# A minibinder on the strands and loop of a Saprospiraceae protein

The surface covered by this binder was a patch of β-strands with an adjoining loop, on a gliding motility-associated C-terminal domain-containing protein from a Saprospiraceae bacterium. The binder, 79 residues long, faced it with a four-stranded sheet. All structures and binding outcomes here were predicted by computer, and none was measured.

Target sequence: MHNNIYIPNIFSPNDDGINDKFALSFGSDLQVTAMTGSIFDRWGNLVYSSDEIPFEWDGFFADEVMMPGAYAYLIRCTYLDGSVEREEVFAGDVTLVR

Starting binder: DEITARELAILLRDDFGETAEQLSERLRKNGTLTLRADNGTIVILFLEEDENGKYWVYGVVFLPSGEVVSFEDELLPDQ

Here is the predicted structure of the unmutated complex.
């Protein structure tokens, strides 16, 4: 468990500027050096991937907002915690709501 | 009927540290479940209830090789 890494379990891509994206947040004492992440539907289809820092997903596939419901994520992150390099895999689910 | 509990045990291997019944109970309570095996396999389960009150389990499995596989099955009532 790492107290300075925050992963939401819900987001609402309705373009109101509030919780519009699924995004990981890191405490200021962590320096992220690499990220790769993927989002899958419940049938295992890849619906989004990115290696940008930070990892974010706006809930869209091919200009269409995805159906509300739970999605799986798998995110590999490399970061410095002080002088210590760490690599972590974050996996779980996130709920897209309207 | 024990088919769904046995299928969960087979797919997840008993070394996740829980019985199939314990896993089913957690899934029914939380709606989703993420499991990590010692060999690096990660399983994400989704429970859905249909219009008739029938429960379905959807699974997305991340294998250590990088392969992604999926399954779905009916979760029978625990009698």
């Amino acid at each position: 468990m790492h107290n300075n890494i925050y992963i939401p379990n819900i987001f609402s891509p309705n373009d109101d500027g509030i919780n519009d994206k699924f995004a990981l947040s890191f405490g200021s004492d962590l320096q992220v050096t690499a990220m790769t992440g993927s989002i899958f539907d419940r049938w295992g289809n890849l619906v989004y991937s990115s290696d940008e820092i930070p990892f974010e997903w706006d809930g869209f596939f091919a200009d269409e907002v995805m159906m509300p419901g739970a999605y799986a994520y798998l995110i590999r992150c490399t970061y410095l915690d002080g002088s210590v390099e760490r690599e972590e895999v974050f996996a779980g689910d996130v709920t897209l709501v309207r | 009927d024990e088919i769904t509990a046995r299928e969960l045990a087979i797919l997840l291997r008993d070394d996740f540290g829980e019985t199939a019944e314990q896993l089913s109970e957690r899934l029914r309570k939380n709606g989703t479940l993420t499991l990590r095996a010692d060999n690096g396999t990660i399983v994400i389960l989704f429970l859905e209830e249909d219009e008739n009150g029938k429960y379905w389990v959807y699974g997305v499995v991340f294998l250590p090789s990088g392969e992604v596989v999926s399954f779905e099955d009916e979760l029978l009532p625990d009698q």

Each variant was made from, and compared with, the best design up to that point, called the working design. Changes always refer to the binder.

## Strand 2 and the target's A70

The first variant was F46M/V69L. F46, on strand 2, had rested against target R42, A70, Y71 and A72, while V69 on strand 4 had no lasting contact. Given these changes, the variant was expected to surpass the starting binder, and it became the working design. M46 touched target R42, A70 and D93, and binder E48 traded its salt bridge with R42 for a hydrogen bond to the A70 backbone. Flexible methionine may have let the sheet settle better, although L69, still out of contact, could have contributed.

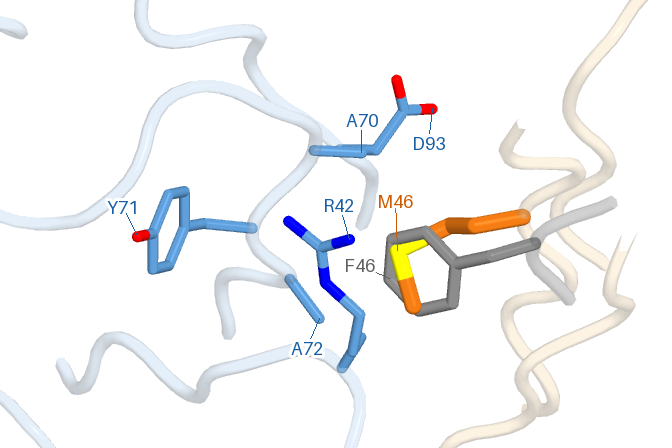
F46M beside target R42, A70, Y71, A72 and D93, with the old side chain gray, the new one orange and the target blue. In every panel, a dashed line is a polar contact in that particular model; the text follows the consensus of the predictions, so the two can differ.

M46I/F62V altered that methionine and strand 3's F62, which lay against target F40 and L74. Predicted binding fell sharply, and no reliable placement emerged. Both replacements are short and β-branched, so either may have failed to reach its partners.

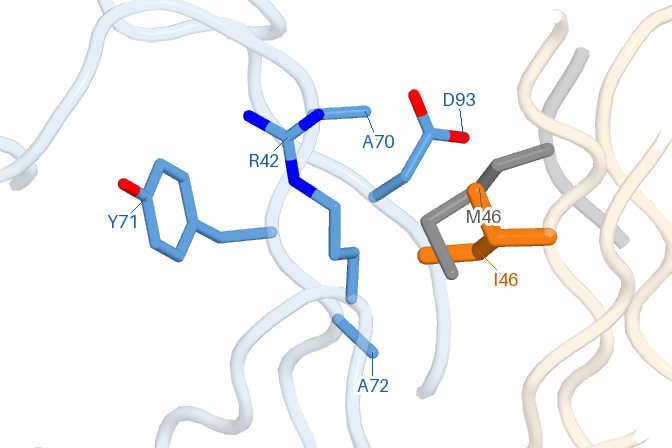
M46I with target R42, A70, Y71, A72 and D93.

## The loop bearing R42 and W43

In T34Q/Y58R/S70A, T34 had grazed target A91 and G92, Y58 had leaned on R42 and W43, and S70 had hydrogen-bonded to the W43 backbone. The modelled interaction lost much of its strength. Q34 gained a hydrogen bond to target D93, but A70 of the binder lacked the hydroxyl for serine's bond, and binder R36 and E48 lost their backbone bonds too. R58 kept tyrosine's partners while placing a positive charge beside target R42, another plausible cost.

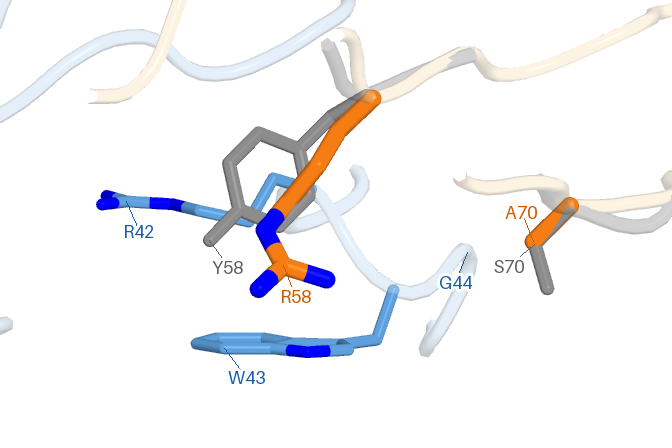
Y58R and S70A with target R42, W43 and G44.

Next came I44G/E48D/G59E. I44 had covered target A72, A91 and G92, E48 had engaged R42 and the A70 backbone, and G59 had only brushed R42. Computed binding worsened greatly, leaving the complex uncertain. Glycine probably left a hole over those small target residues, though the other changes could also have hurt.

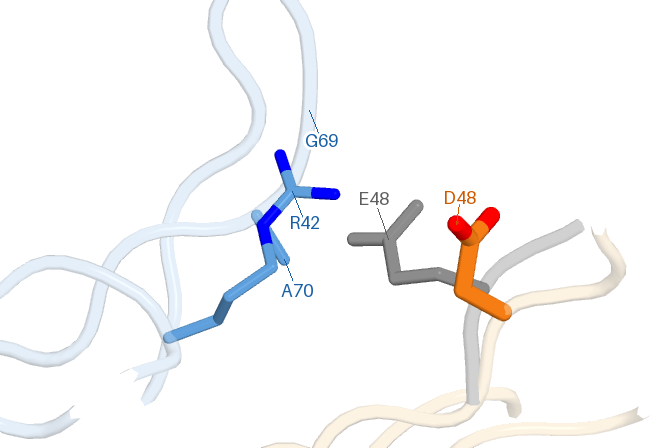
E48D, overlaid on the working design's pose, with target R42, G69 and A70.

## The binder's helices and loops

D1S/L11M/E21K changed the N-terminus and both helices, at positions with no sustained target contact. This variant was predicted to be a better binder than the working design, and replaced it. The new residues also stayed clear of the target, so contacts did not explain the gain.

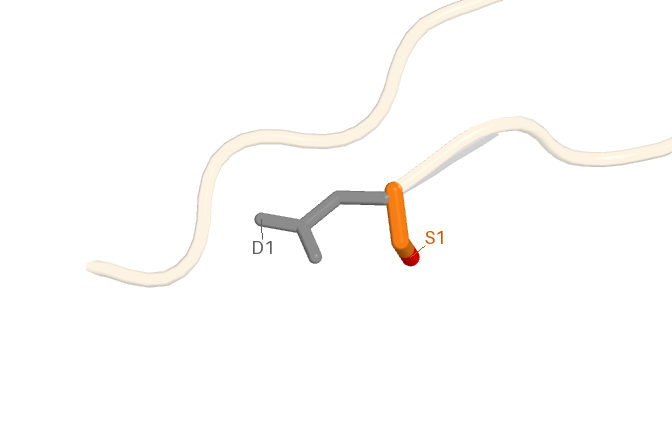
D1S, with no target residue near enough to draw.

E18M/A20V/N52D involved two loops and helix 2, again away from the target. By prediction it was likely a wash, and it was not kept. The new side chains found no partners, while binder I44 picked up target A91 and M46 let go of R42.

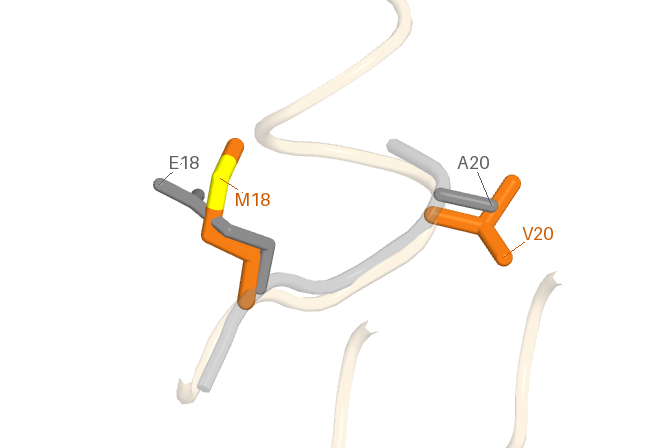
E18M and A20V, with no target residue near enough to draw.

## Across the sheet, from R42 to F40 and L74

Before R36I/E48D/F62L, strand 1's R36 had hydrogen-bonded to the backbone of target V89, E48 had met R42 and A70, and F62 had covered F40 and L74. The variant was expected to fall far short of the working design. I36 lost contact, D48 formed a salt bridge with target R42 without reaching the A70 backbone, and L62 kept phenylalanine's partners. The missing backbone bonds and smaller hydrophobic surface were plausible causes.

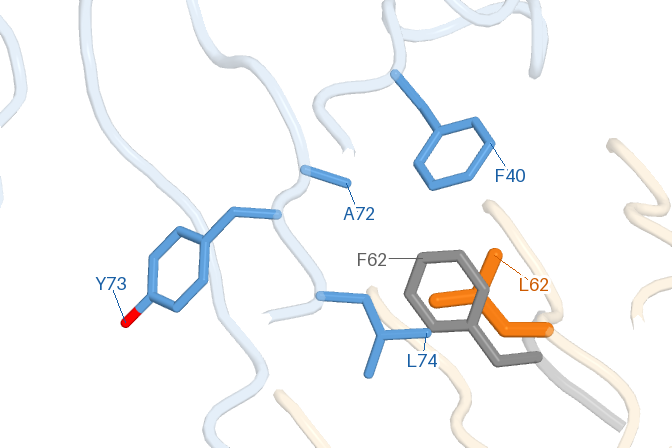
F62L with target F40, A72, Y73 and L74.

T34I/E48R/F62Q replaced T34, which sat on target G92, along with the same E48 and F62. Binding, as modelled, was greatly reduced, with no dependable pose to inspect. R48 might have repelled target R42, and polar glutamine seemed poorly suited to F40 and L74.

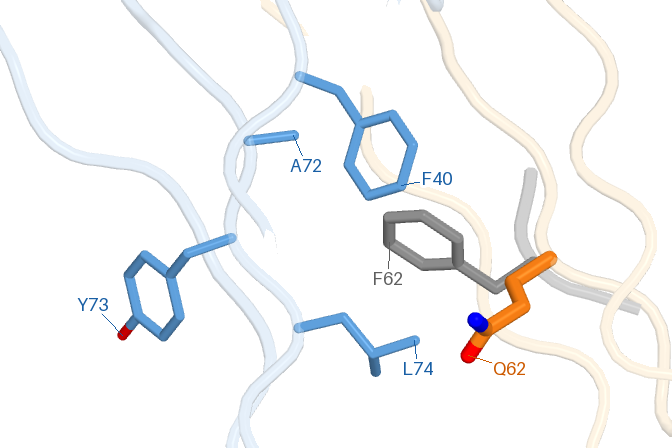
F62Q, overlaid on the working design's pose, with target F40, A72, Y73 and L74.

I44M/M46L/Y58M exchanged residues that had touched, respectively, target A72 and G92; R42, A70, Y71 and D93; and R42 and W43. The predicted interaction weakened severely, and the binder could not be placed with confidence. All the replacements were hydrophobic, which suggested that shape mattered as well as greasiness.

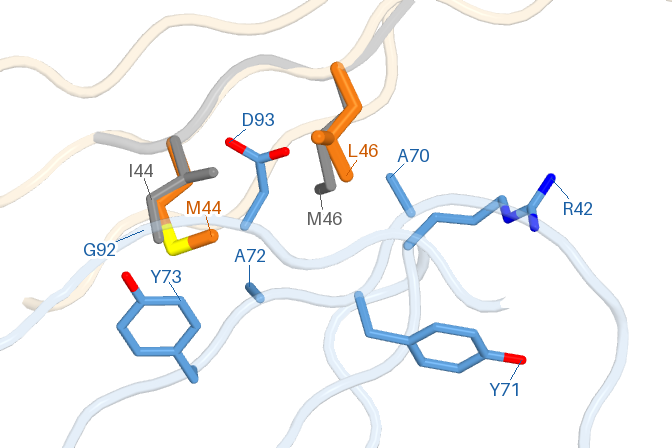
I44M and M46L, overlaid on the working design's pose, with target R42, A70, Y71, A72, Y73, G92 and D93.

## Between the target's loop and its strands

M46L/E72L paired that same change at methionine with one at strand 4's E72, which had just skimmed target W43. Predicted binding worsened. L46 kept target A70 and D93 but missed R42 and Y71, L72 touched nothing steadily, and binder E48 lost its backbone bond. Leucine's branching may have fitted this spot less well than a straight chain.

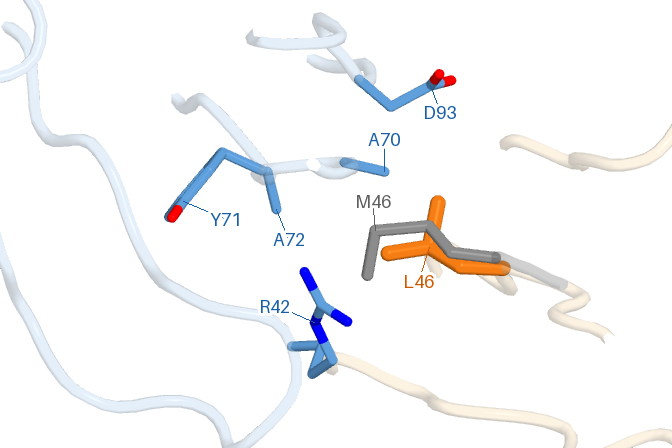
M46L with target R42, A70, Y71, A72 and D93.

R36M/E48W/V60W replaced the residues bonded to the target's V89 and A70 backbones, plus strand 3's V60, which touched target A72. The variant was computed to be a worse binder than the working design. W60 spread across target D41, R42, A70, Y71 and A72 and bonded to the D41 backbone, but M36 and W48 made only glancing contact. Whatever the tryptophan at 60 offered apparently did not offset the losses.

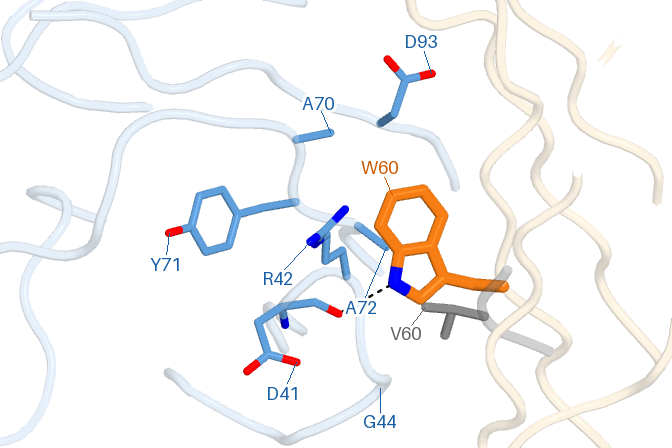
V60W with target D41, R42, G44, A70, Y71, A72 and D93.

M46F/Y58F/E72D restored phenylalanine where methionine spanned target R42 to D93, removed the hydroxyl from Y58 beside R42 and W43, and shortened E72 near W43. The prediction made this a likely setback. F58 kept its partners, D72 lost touch, and F46 gained target A72 but left R42. Binder E48 swapped its A70 backbone bond for the R42 salt bridge, perhaps because the ring altered the local fit.

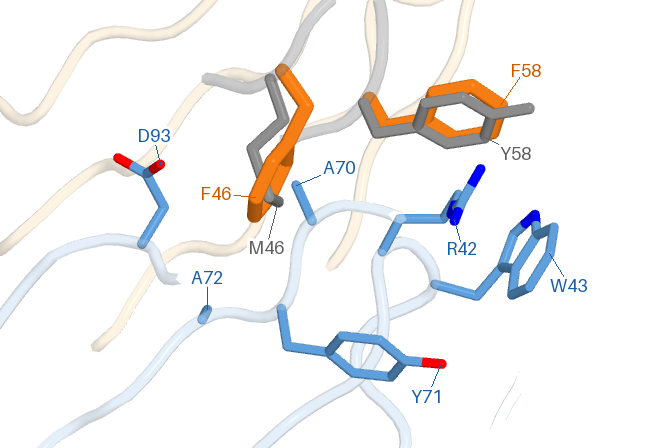
M46F and Y58F with target R42, W43, A70, Y71, A72 and D93.

Y58K/F62I/F71P removed the rings lying on target R42 and W43 and on F40 and L74, as well as F71, which scarcely reached R42. The variant was expected to bind far less well than the working design, and no convincing complex formed. Besides the lost aromatic packing, proline may have disrupted strand 4.

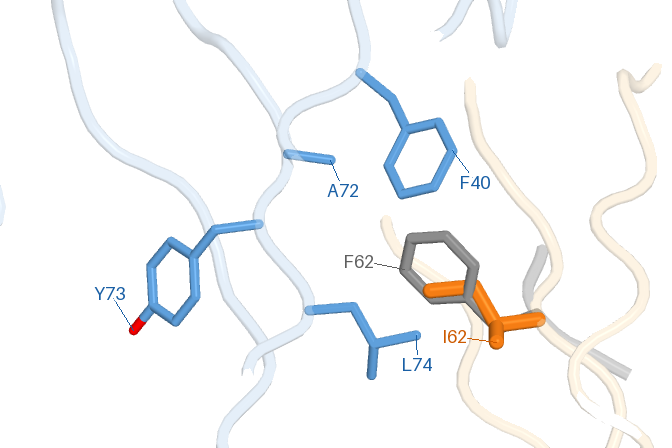
F62I, overlaid on the working design's pose, with target F40, A72, Y73 and L74.

M11F/M46F combined a helix position outside the interface with M46, which contacted target R42, A70, Y71 and D93. Modelled binding was reduced. F46 recovered its original partners, and binder E48 again gave up the A70 backbone for the salt bridge. With F11 out of contact, this strengthened the case for methionine at 46 without isolating it.

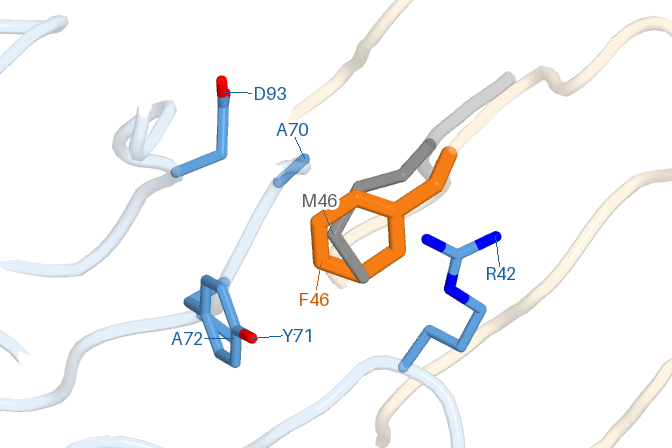
M46F with target R42, A70, Y71, A72 and D93.

## The sheet's two faces and its edges

T32S/E48G/F62Y changed T32, which bonded to and rested on target D93, together with E48 at R42 and A70, and F62 at F40 and L74. The interaction was predicted to lose a great deal of strength. S32 kept only the hydrogen bond, and G48 lost all steady contact. Y62 retained target L74 but left F40 for V89 and a hydrogen bond to R76, which apparently could not repay what was removed.

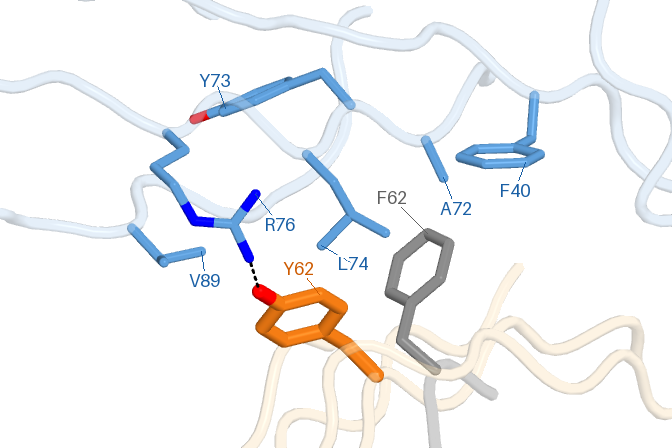
F62Y with target F40, A72, Y73, L74, R76 and V89.

I44Q/E48T/E72P replaced I44 over target A72 and G92, E48 at R42 and A70, and E72 at the fringe of W43. Computed binding worsened sharply, without a trustworthy pose. A buried polar group, a shorter reach at 48 and a proline in strand 4 were all possible causes.

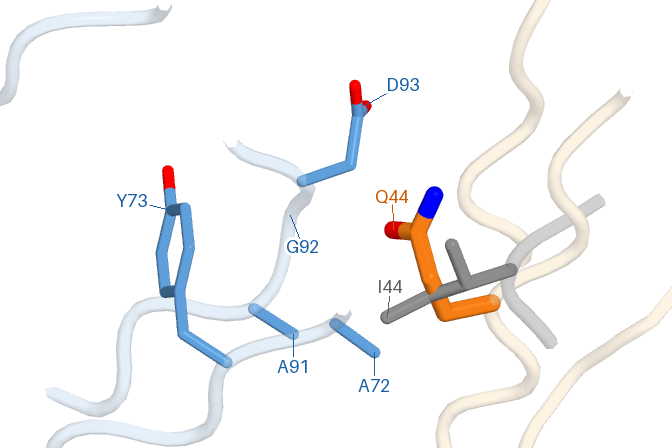
I44Q, overlaid on the working design's pose, with target A72, Y73, A91, G92 and D93.

G31R/L45F/Y55T changed a loop and strands 2 and 3, at positions lacking regular target contact. The variant was predicted to be the better binder and became the working design. Its new residues stayed off the target, but binder T34 gained target A91 and V60 gained G44. An indirect adjustment of the sheet was possible, though the contacts gave no firm explanation.

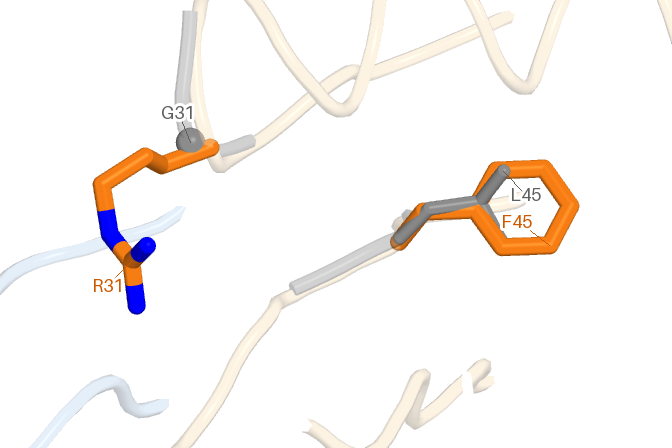
G31R and L45F, with no target residue near enough to draw.

In I42K/E48F/V60L, I42 had lain on target A91, V60 on G44, and E48 had held both the R42 salt bridge and the A70 backbone bond. The prediction marked it as a likely major setback. The binder adopted a different pose, with K42 at target G44, F48 at R76 and E87 through V89, and L60 at F40, A72 and G92. Swapping charged and hydrophobic side chains probably spoiled the original match.

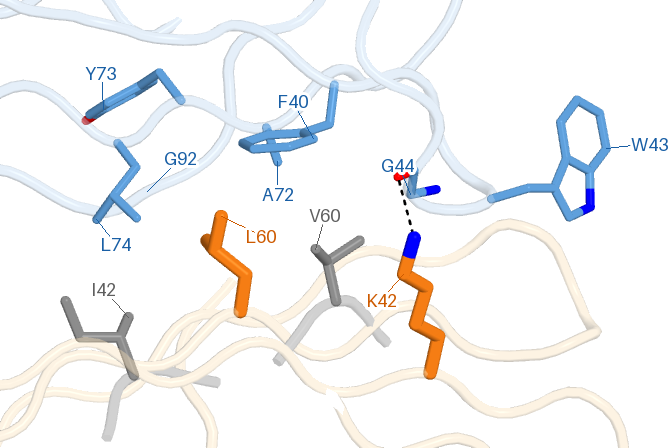
V60L and I42K with target F40, W43, G44, A72, Y73, L74 and G92.

## What this surface wants

The best design overall carried F46M/V69L, D1S/L11M/E21K and G31R/L45F/Y55T. It was predicted to bind far better than the start, with a confidently modelled interface.

Final binder: SEITARELAIMLRDDFGETAKQLSERLRKNRTLTLRADNGTIVIFMLEEDENGKTWVYGVVFLPSGEVLSFEDELLPDQ

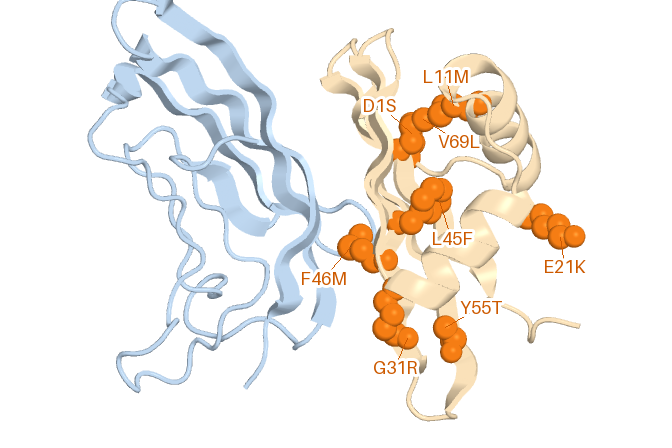
The whole final complex, with the target pale blue, the binder pale orange and side chains differing from the start as orange spheres.

The predictions favored a hydrophobic center on the binder: I42 and I44 over the target's small A72, A91 and G92, flexible M46 against R42, A70 and Y71, and compact V60 at G44. They favored aromatic rings on either side, with F62 on target F40 and L74, helped by V68, and Y58 on R42 and W43.

Around that center, they favored polar side chains with the right reach: binder T32 to target D93, R36 to the V89 backbone, S70 to the W43 backbone, and E48 to both R42 and the A70 backbone. Every variant that replaced E48 or F62 was predicted to bind worse, though each carried other changes too.

With that caveat, the predictions argued against cavities or polar groups in the center, branched or aromatic residues at 46, positive charge beside target R42, prolines in strand 4, and giving up backbone hydrogen bonds for extra bulk.